A helix running into a glycine-containing loop offers a binder little side-chain bulk to grip. At this site on a putative Fis-like DNA-binding protein, a nanobody had to match a mixture of nonpolar surface, exposed backbone and an acidic side chain.

Target sequence: MPNRTYDIAYCIEQNLVLYFRTLDGQPAANVYGMVLRQVEKPMLEVVMAQCGGNQSKAADMLGINRNTLRKKLTEHGLL

Starting nanobody: AVQLQASGGGFVQPGGSLRLSCAASGFTNPPIGMGWFRQAPGKEREFVSYIFLRLGITYYEDSVKGRFTISRDNSKNTVYLQMNSLRAEDTATYYCAAATFYGDIRDPNAPFYWGQGTQVTVSS

Structure prediction before any mutation:
Amino acid sequence: MPNRTYDIAYCIEQNLVLYFRTLDGQPAANVYGMVLRQVEKPMLEVVMAQCGGNQSKAADMLGINRNTLRKKLTEHGLL
Amino acid sequence: AVQLQASGGGFVQPGGSLRLSCAASGFTNPPIGMGWFRQAPGKEREFVSYIFLRLGITYYEDSVKGRFTISRDNSKNTVYLQMNSLRAEDTATYYCAAATFYGDIRDPNAPFYWGQGTQVTVSS
């Protein structure tokens, strides 16, 4: 059985369960964006480092176009 | 104020070894990566080696692969360049560079923070 500590899906599940537990009756907001922003940043960081900062190579590796990658990098303060 | 303190240069015969070090201070957050460039008289500053500090991923210019090794001590925000099998063409001023964002690590015009150079001279 794989170690669930390294499973991305498991980590997201556990963190969201904790998040909902801490709301104490307050309404949740922007869960989709909150999760994507937190997942996107480390993914972009690792792939950019793996590509030596080469955006064209990183975009190919990520499966997105270069303009989209540059926009996401800027949004996350990585450039 | 950000400071990059490079040391370890000197004179050495071909085939010899030197170890450069560069200590970073004054950063609000640790740099994303650090590395080395070099510049011989009359030439453009060129990439030598780079390490992404948190991830440990390393890069080398082709002519130094197998001879140079970059390493880090994150507790001291310090990188080292072990230079073995030195050749006359390795003679240059070596500059430490640090980056606070992801960008092209090989581009000397990228917005690195730069240290003062340390001279490496390889001659008989």

All structures and outcomes here were computed, and none reflects a measured affinity. Numbering runs sequentially along each chain, without an antibody scheme. Each design was made from and compared with the best so far, called the incumbent.

## Design 1

Tyr102→Asn and Arg106→Lys altered the binder's CDR3 loop. Tyr102 had packed against target Glu45, Met48 and Leu78, sharing a backbone hydrogen bond with Leu78, while Arg106 grazed target Gly52. Predicted affinity fell sharply. No reliable pose emerged; losing the ring was a plausible cause, though the two changes were not separated.

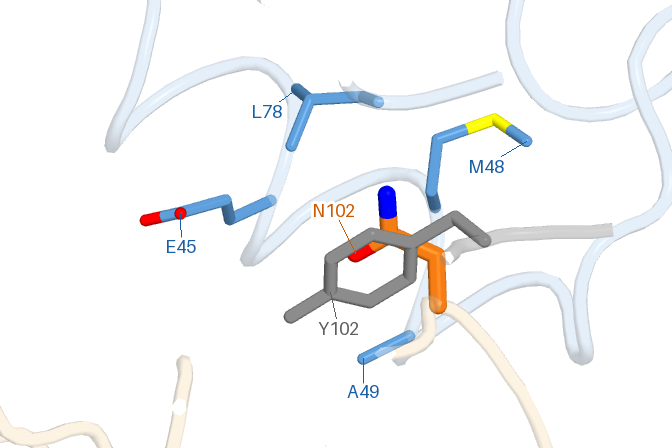
Tyr102→Asn, with the old side chain gray, the new one orange, and target Glu45, Met48, Ala49 and Leu78 blue. Here and below, any dashes link polar atoms that lie close in one sampled model; the text follows the consensus of the predictions, so the two can differ.

## Design 2

Phe52→Trp enlarged a CDR2 ring that rested on target Ala49 and Gly52. The predicted effect was negative. The binder could not be placed confidently, perhaps because the indole was too bulky so near the target backbone.

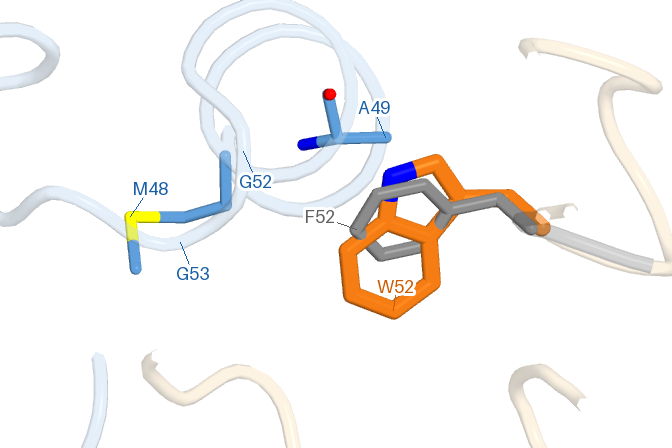
Phe52→Trp beside target Met48, Ala49, Gly52 and Gly53.

## Design 3

Phe52→Leu exchanged the same ring, over target Ala49 and Gly52, for a branched side chain. The modelled interaction became much weaker. Its geometry was unresolved, and hydrophobicity alone seemed insufficient here.

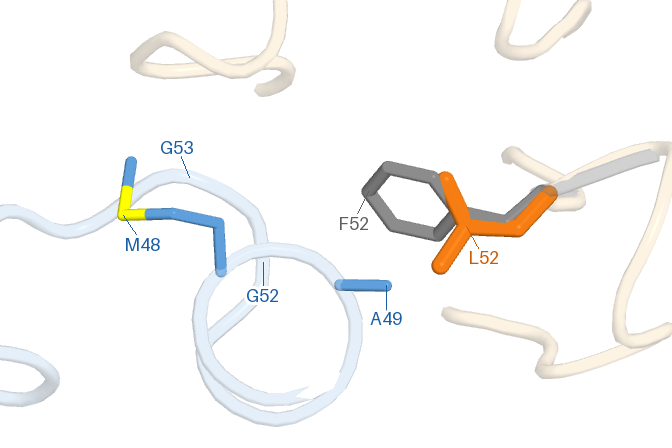
Phe52→Leu, laid onto the incumbent's pose, near target Ala49 and Gly52.

## Design 4

Phe101→Gly removed a CDR3 ring that lay against target Leu79. Predicted affinity rose sharply, and this design became the incumbent. Gly101 only brushed target Leu78 and Leu79, so its own contacts did not explain the gain. Glycine may have let the loop settle more comfortably; in this design, binder Tyr102 also hydrogen-bonded to target Glu45.

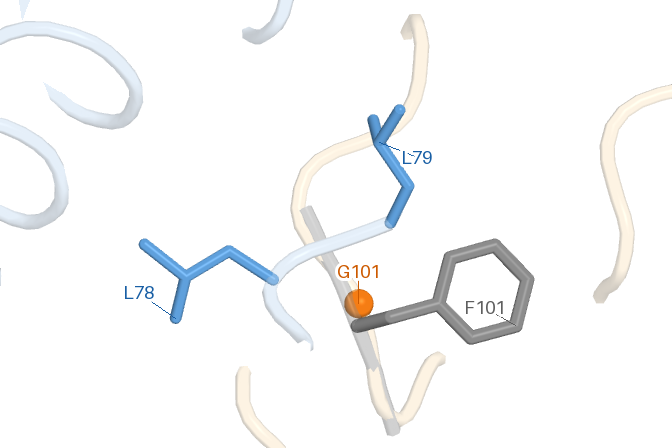
Phe101→Gly beside target Leu78 and Leu79.

## Design 5

Phe52→Met put a flexible chain where the ring had covered target Ala49 and Gly52. The predicted effect was strongly negative. As with leucine, no dependable pose remained, suggesting that these small target residues were better matched by a flat face.

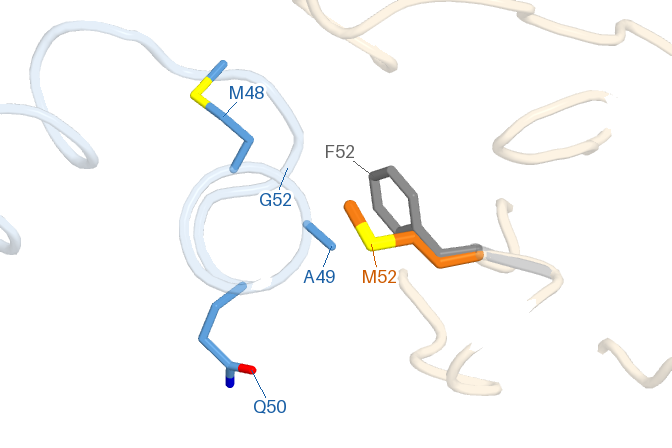
Phe52→Met, laid onto the incumbent's pose, near target Ala49 and Gly52.

## Design 6

Arg54→Gln and Leu55→Gly replaced CDR2 residues that had, respectively, formed a salt bridge with target Glu45 and packed against target Val46. Predicted affinity dropped steeply. The binder's placement became uncertain, and the lost charge, the lost nonpolar contact or both could have been responsible.

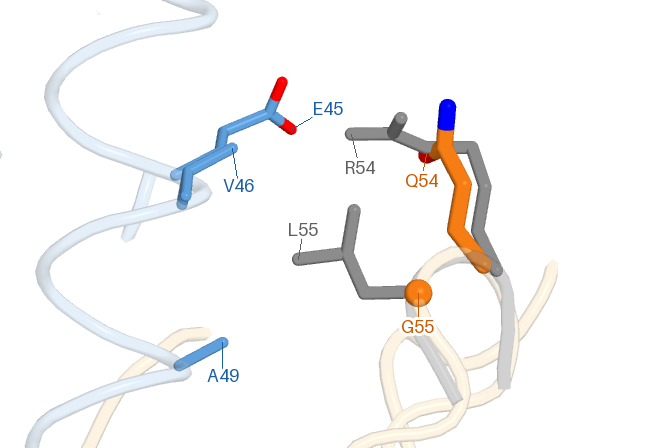
Arg54→Gln and Leu55→Gly, laid onto the incumbent's pose, near target Glu45, Val46 and Ala49.

## Design 7

Phe52→Tyr added a hydroxyl to the ring over target Ala49 and Gly52, while Tyr102→Phe removed one from the residue hydrogen-bonded to target Glu45. Predicted affinity was about unchanged, and the incumbent stayed. Tyr52 gained a hydrogen bond to the target's Gly53 backbone. Phe102 lost the Glu45 bond but kept its packing and also reached target Ala49. A gain and a loss may have cancelled.

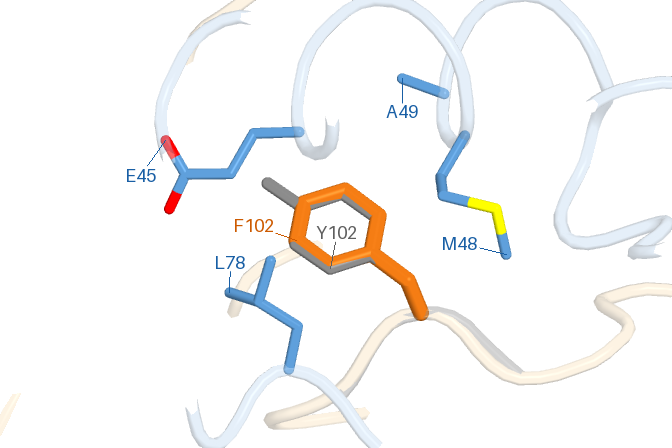
Tyr102→Phe beside target Glu45, Met48, Ala49 and Leu78.

## Design 8

Tyr102→Phe came alone, altering the ring that contacted target Glu45, Met48 and Leu78. The modelled interaction got weaker. Packing and the backbone bond to Leu78 survived, pointing to the missing Glu45 hydrogen bond as the likely cost. A phenol can donate a hydrogen bond to a carboxylate, whereas phenylalanine has no such donor.

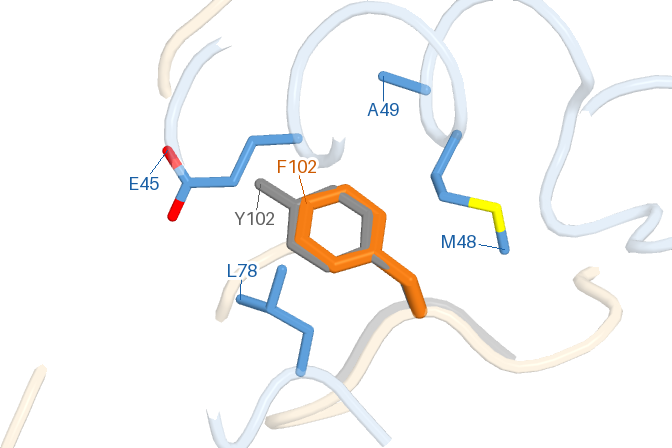
Tyr102→Phe among target Glu45, Met48, Ala49 and Leu78.

## Design 9

Phe52→Tyr was paired with Tyr102→Val. The first ring had covered target Ala49 and Gly52, the second target Glu45, Met48 and Leu78. Predicted affinity fell. Tyr52 touched only Ala49, while Val102 kept Met48 and Leu78, backbone bond included, but was apparently too short to reach Glu45.

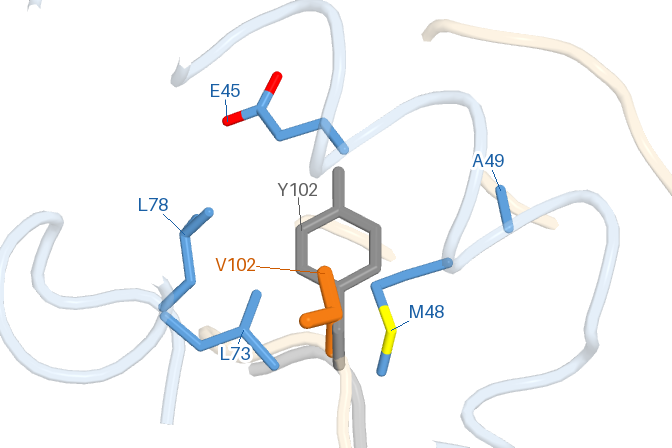
Tyr102→Val beside target Glu45, Met48, Leu73 and Leu78.

## Design 10

Tyr102→Ala and Gly103→Leu shifted bulk along CDR3. Tyr102 had spanned target Glu45, Met48 and Leu78, and Gly103 had skimmed target Gly52 and Gly53. The modelled interaction weakened greatly. No convincing pose was found; the neighbouring leucine seemingly could not stand in for the ring.

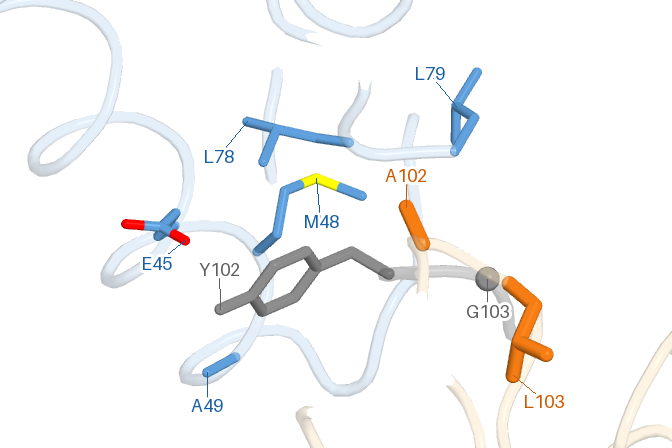
Tyr102→Ala and Gly103→Leu, laid onto the incumbent's pose, near target Glu45, Met48 and Leu78.

## Design 11

Phe52→Tyr came alone, at the ring lying on target Ala49 and Gly52. The predicted effect was positive, making this the incumbent. Tyr52 preserved both contacts and hydrogen-bonded to the target's Gly53 backbone. The hydroxyl probably added a polar contact without spoiling the flat fit, supporting the idea that the changes in design 7 offset each other.

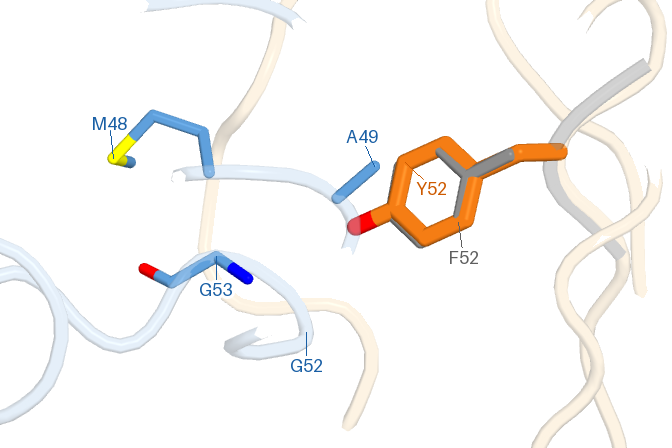
Phe52→Tyr beside target Met48, Ala49, Gly52 and Gly53.

## Design 12

Tyr59→Asn shortened a CDR2 residue that hydrogen-bonded to the backbone of target Ala49, Gln50 and Gly52 and leaned on Gly52. The predicted effect was roughly neutral, so the change was not kept. Asn59 scarcely reached those residues, and binder Tyr52 lost its contacts with target Gly52 and Gly53. The contacts did not explain why these losses cost so little.

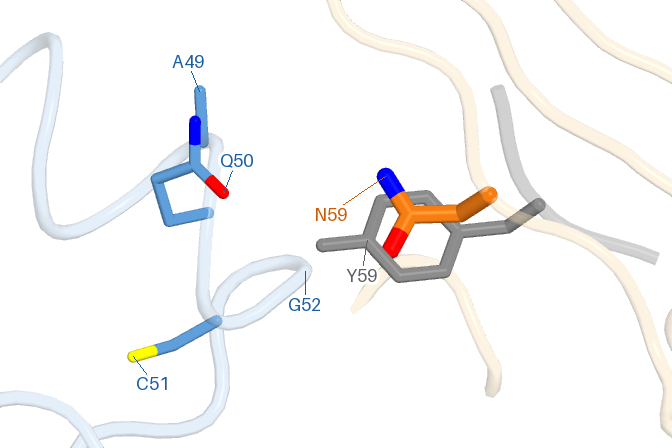
Tyr59→Asn beside target Ala49, Gln50, Cys51 and Gly52.

## Design 13

Tyr52→Asn and Tyr59→Leu replaced two rings that together engaged target Ala49, Gln50, Gly52 and Gly53. Predicted affinity fell a long way. The complex had no reliable arrangement. Since position 59 had tolerated losing its ring, position 52 was the likelier cause, although neither change was tested alone.

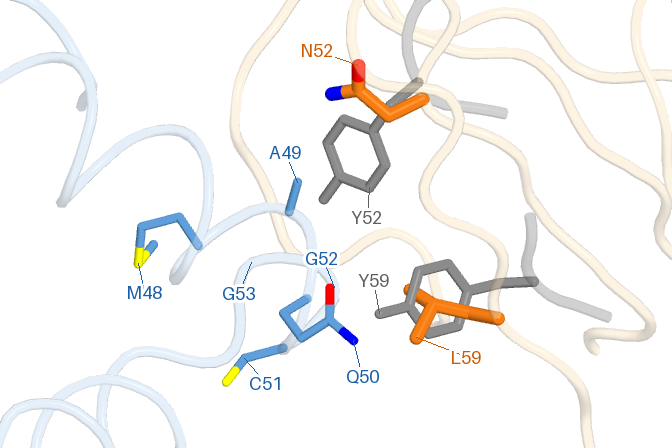
Tyr52→Asn and Tyr59→Leu along target Met48 through Gly53.

## Design 14

Tyr102→Ala cut back the side chain that hydrogen-bonded to target Glu45 and packed across Glu45, Met48 and Leu78. The predicted effect was strongly negative. This change alone left the pose uncertain, presumably because a methyl group covered too little of that patch.

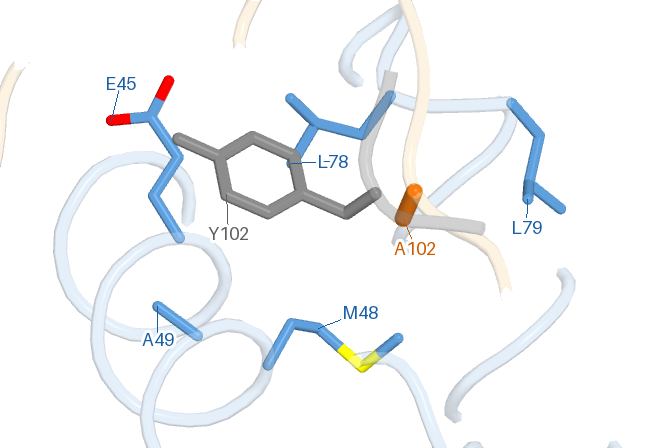
Tyr102→Ala beside target Glu45, Met48, Leu78 and Leu79.

## Design 15

Tyr52→His put a smaller, more polar ring where tyrosine had met target Ala49, Gly52 and Gly53. The modelled interaction weakened. His52 retained only Ala49. Binder Tyr102 gained packing on that alanine, but binder Tyr59 lost its bonds to the target's Gln50 and Gly52 backbone. Histidine may have supported the surrounding contacts less well.

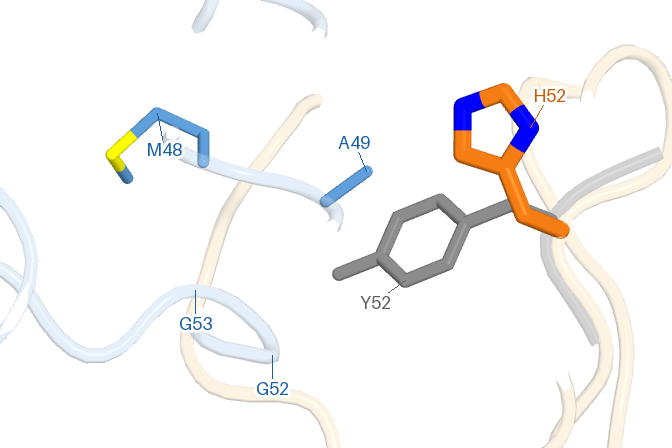
Tyr52→His beside target Met48, Ala49, Gly52 and Gly53.

## Design 16

Tyr102→Ala was combined with Ala110→Ser. The tyrosine had engaged target Glu45, Met48 and Leu78, whereas binder Ala110 had no consistent partner. Predicted affinity declined steeply. No trustworthy pose emerged, and the loss of tyrosine was probably explanation enough, given design 14.

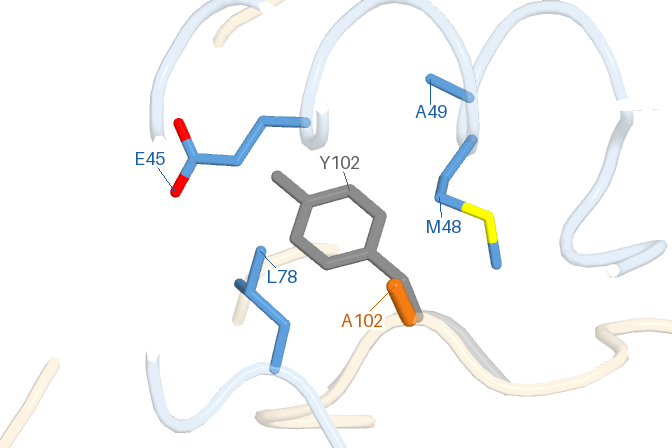
Tyr102→Ala among target Glu45, Met48, Ala49 and Leu78.

## Design 17

Tyr59→His came with Gly103→Ile. Tyr59 had bonded to the backbone of target Ala49, Gln50 and Gly52, and Gly103 had lightly touched target Gly52 and Gly53. The modelled interaction got stronger, and both changes entered the incumbent. His59 kept the Ala49 bond and packing on Gly52, Ile103 still made only glancing contact, and binder Tyr52 lost its contacts with target Gly52 and Gly53. These contacts did not account for the gain, and neither change could be credited alone.

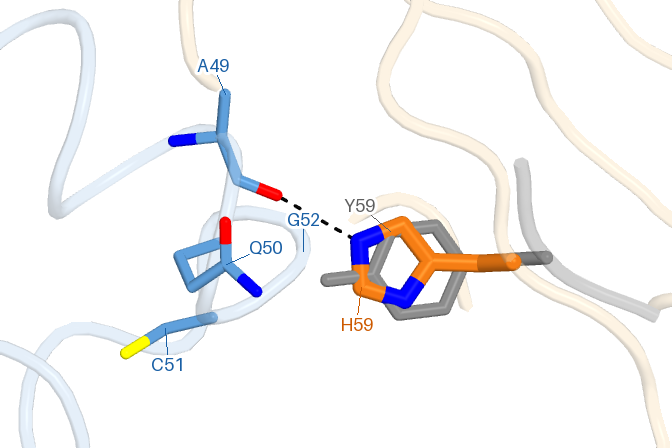
Tyr59→His beside target Ala49, Gln50, Cys51 and Gly52.

## Design 18

Tyr102→Val replaced the ring spanning target Glu45, Met48 and Leu78. Predicted affinity fell. Val102 held on to Met48 and Leu78, including the backbone bond, but lost Glu45 entirely. Valine seemed to supply only part of the nonpolar contact and none of the hydroxyl's contribution.

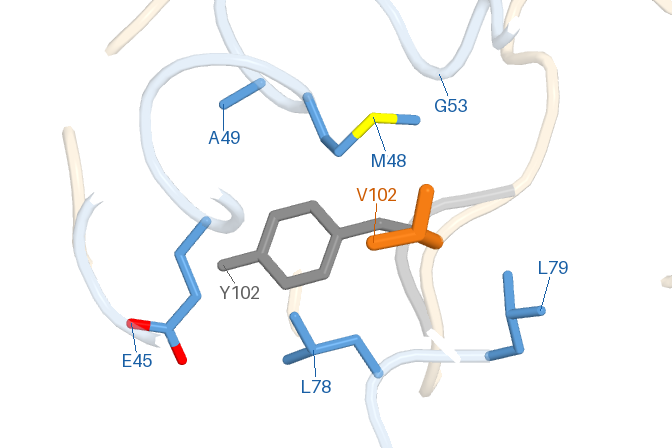
Tyr102→Val among target Glu45, Met48, Leu78 and Leu79.

## What the predictions favored

Design 17 was the best overall, carrying Phe52→Tyr, Tyr59→His, Phe101→Gly and Gly103→Ile. Its interface was confidently modelled, and its predicted affinity was far above that of the start.

Final nanobody: AVQLQASGGGFVQPGGSLRLSCAASGFTNPPIGMGWFRQAPGKEREFVSYIYLRLGITHYEDSVKGRFTISRDNSKNTVYLQMNSLRAEDTATYYCAAATGYIDIRDPNAPFYWGQGTQVTVSS

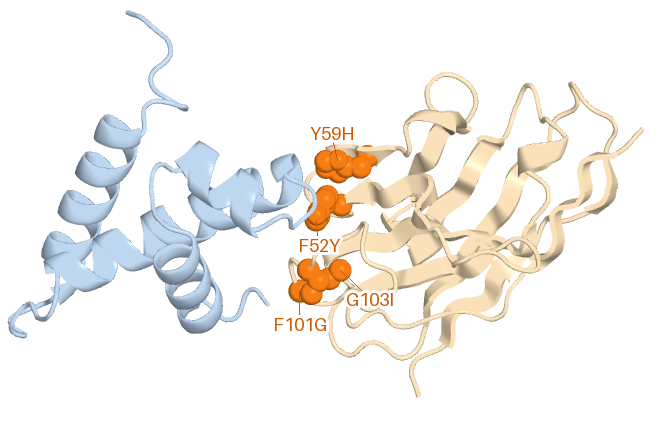
The final complex, with the target pale blue, the binder pale orange and side chains differing from the start as orange spheres.

In CDR3, the predictions favored tyrosine at binder position 102, with its ring over target Met48 and Leu78 and its hydroxyl meeting target Glu45. Backbone hydrogen bonds joined binder Tyr102 to target Leu78 and binder Ile105 to target Gly52. Glycine was much preferred to phenylalanine at position 101.

In CDR2, they favored a six-membered aromatic ring at position 52 against target Ala49, with tyrosine ahead of phenylalanine. The positive charge of Arg54 near target Glu45 and the nonpolar Leu55 on target Val46 appeared worth keeping, though they were only changed together. Position 59 was more tolerant, and histidine there was favored in combination with Ile103. The predictions argued against aliphatic, oversized or smaller polar side chains at binder position 52, and against removing either the hydroxyl or the ring at position 102.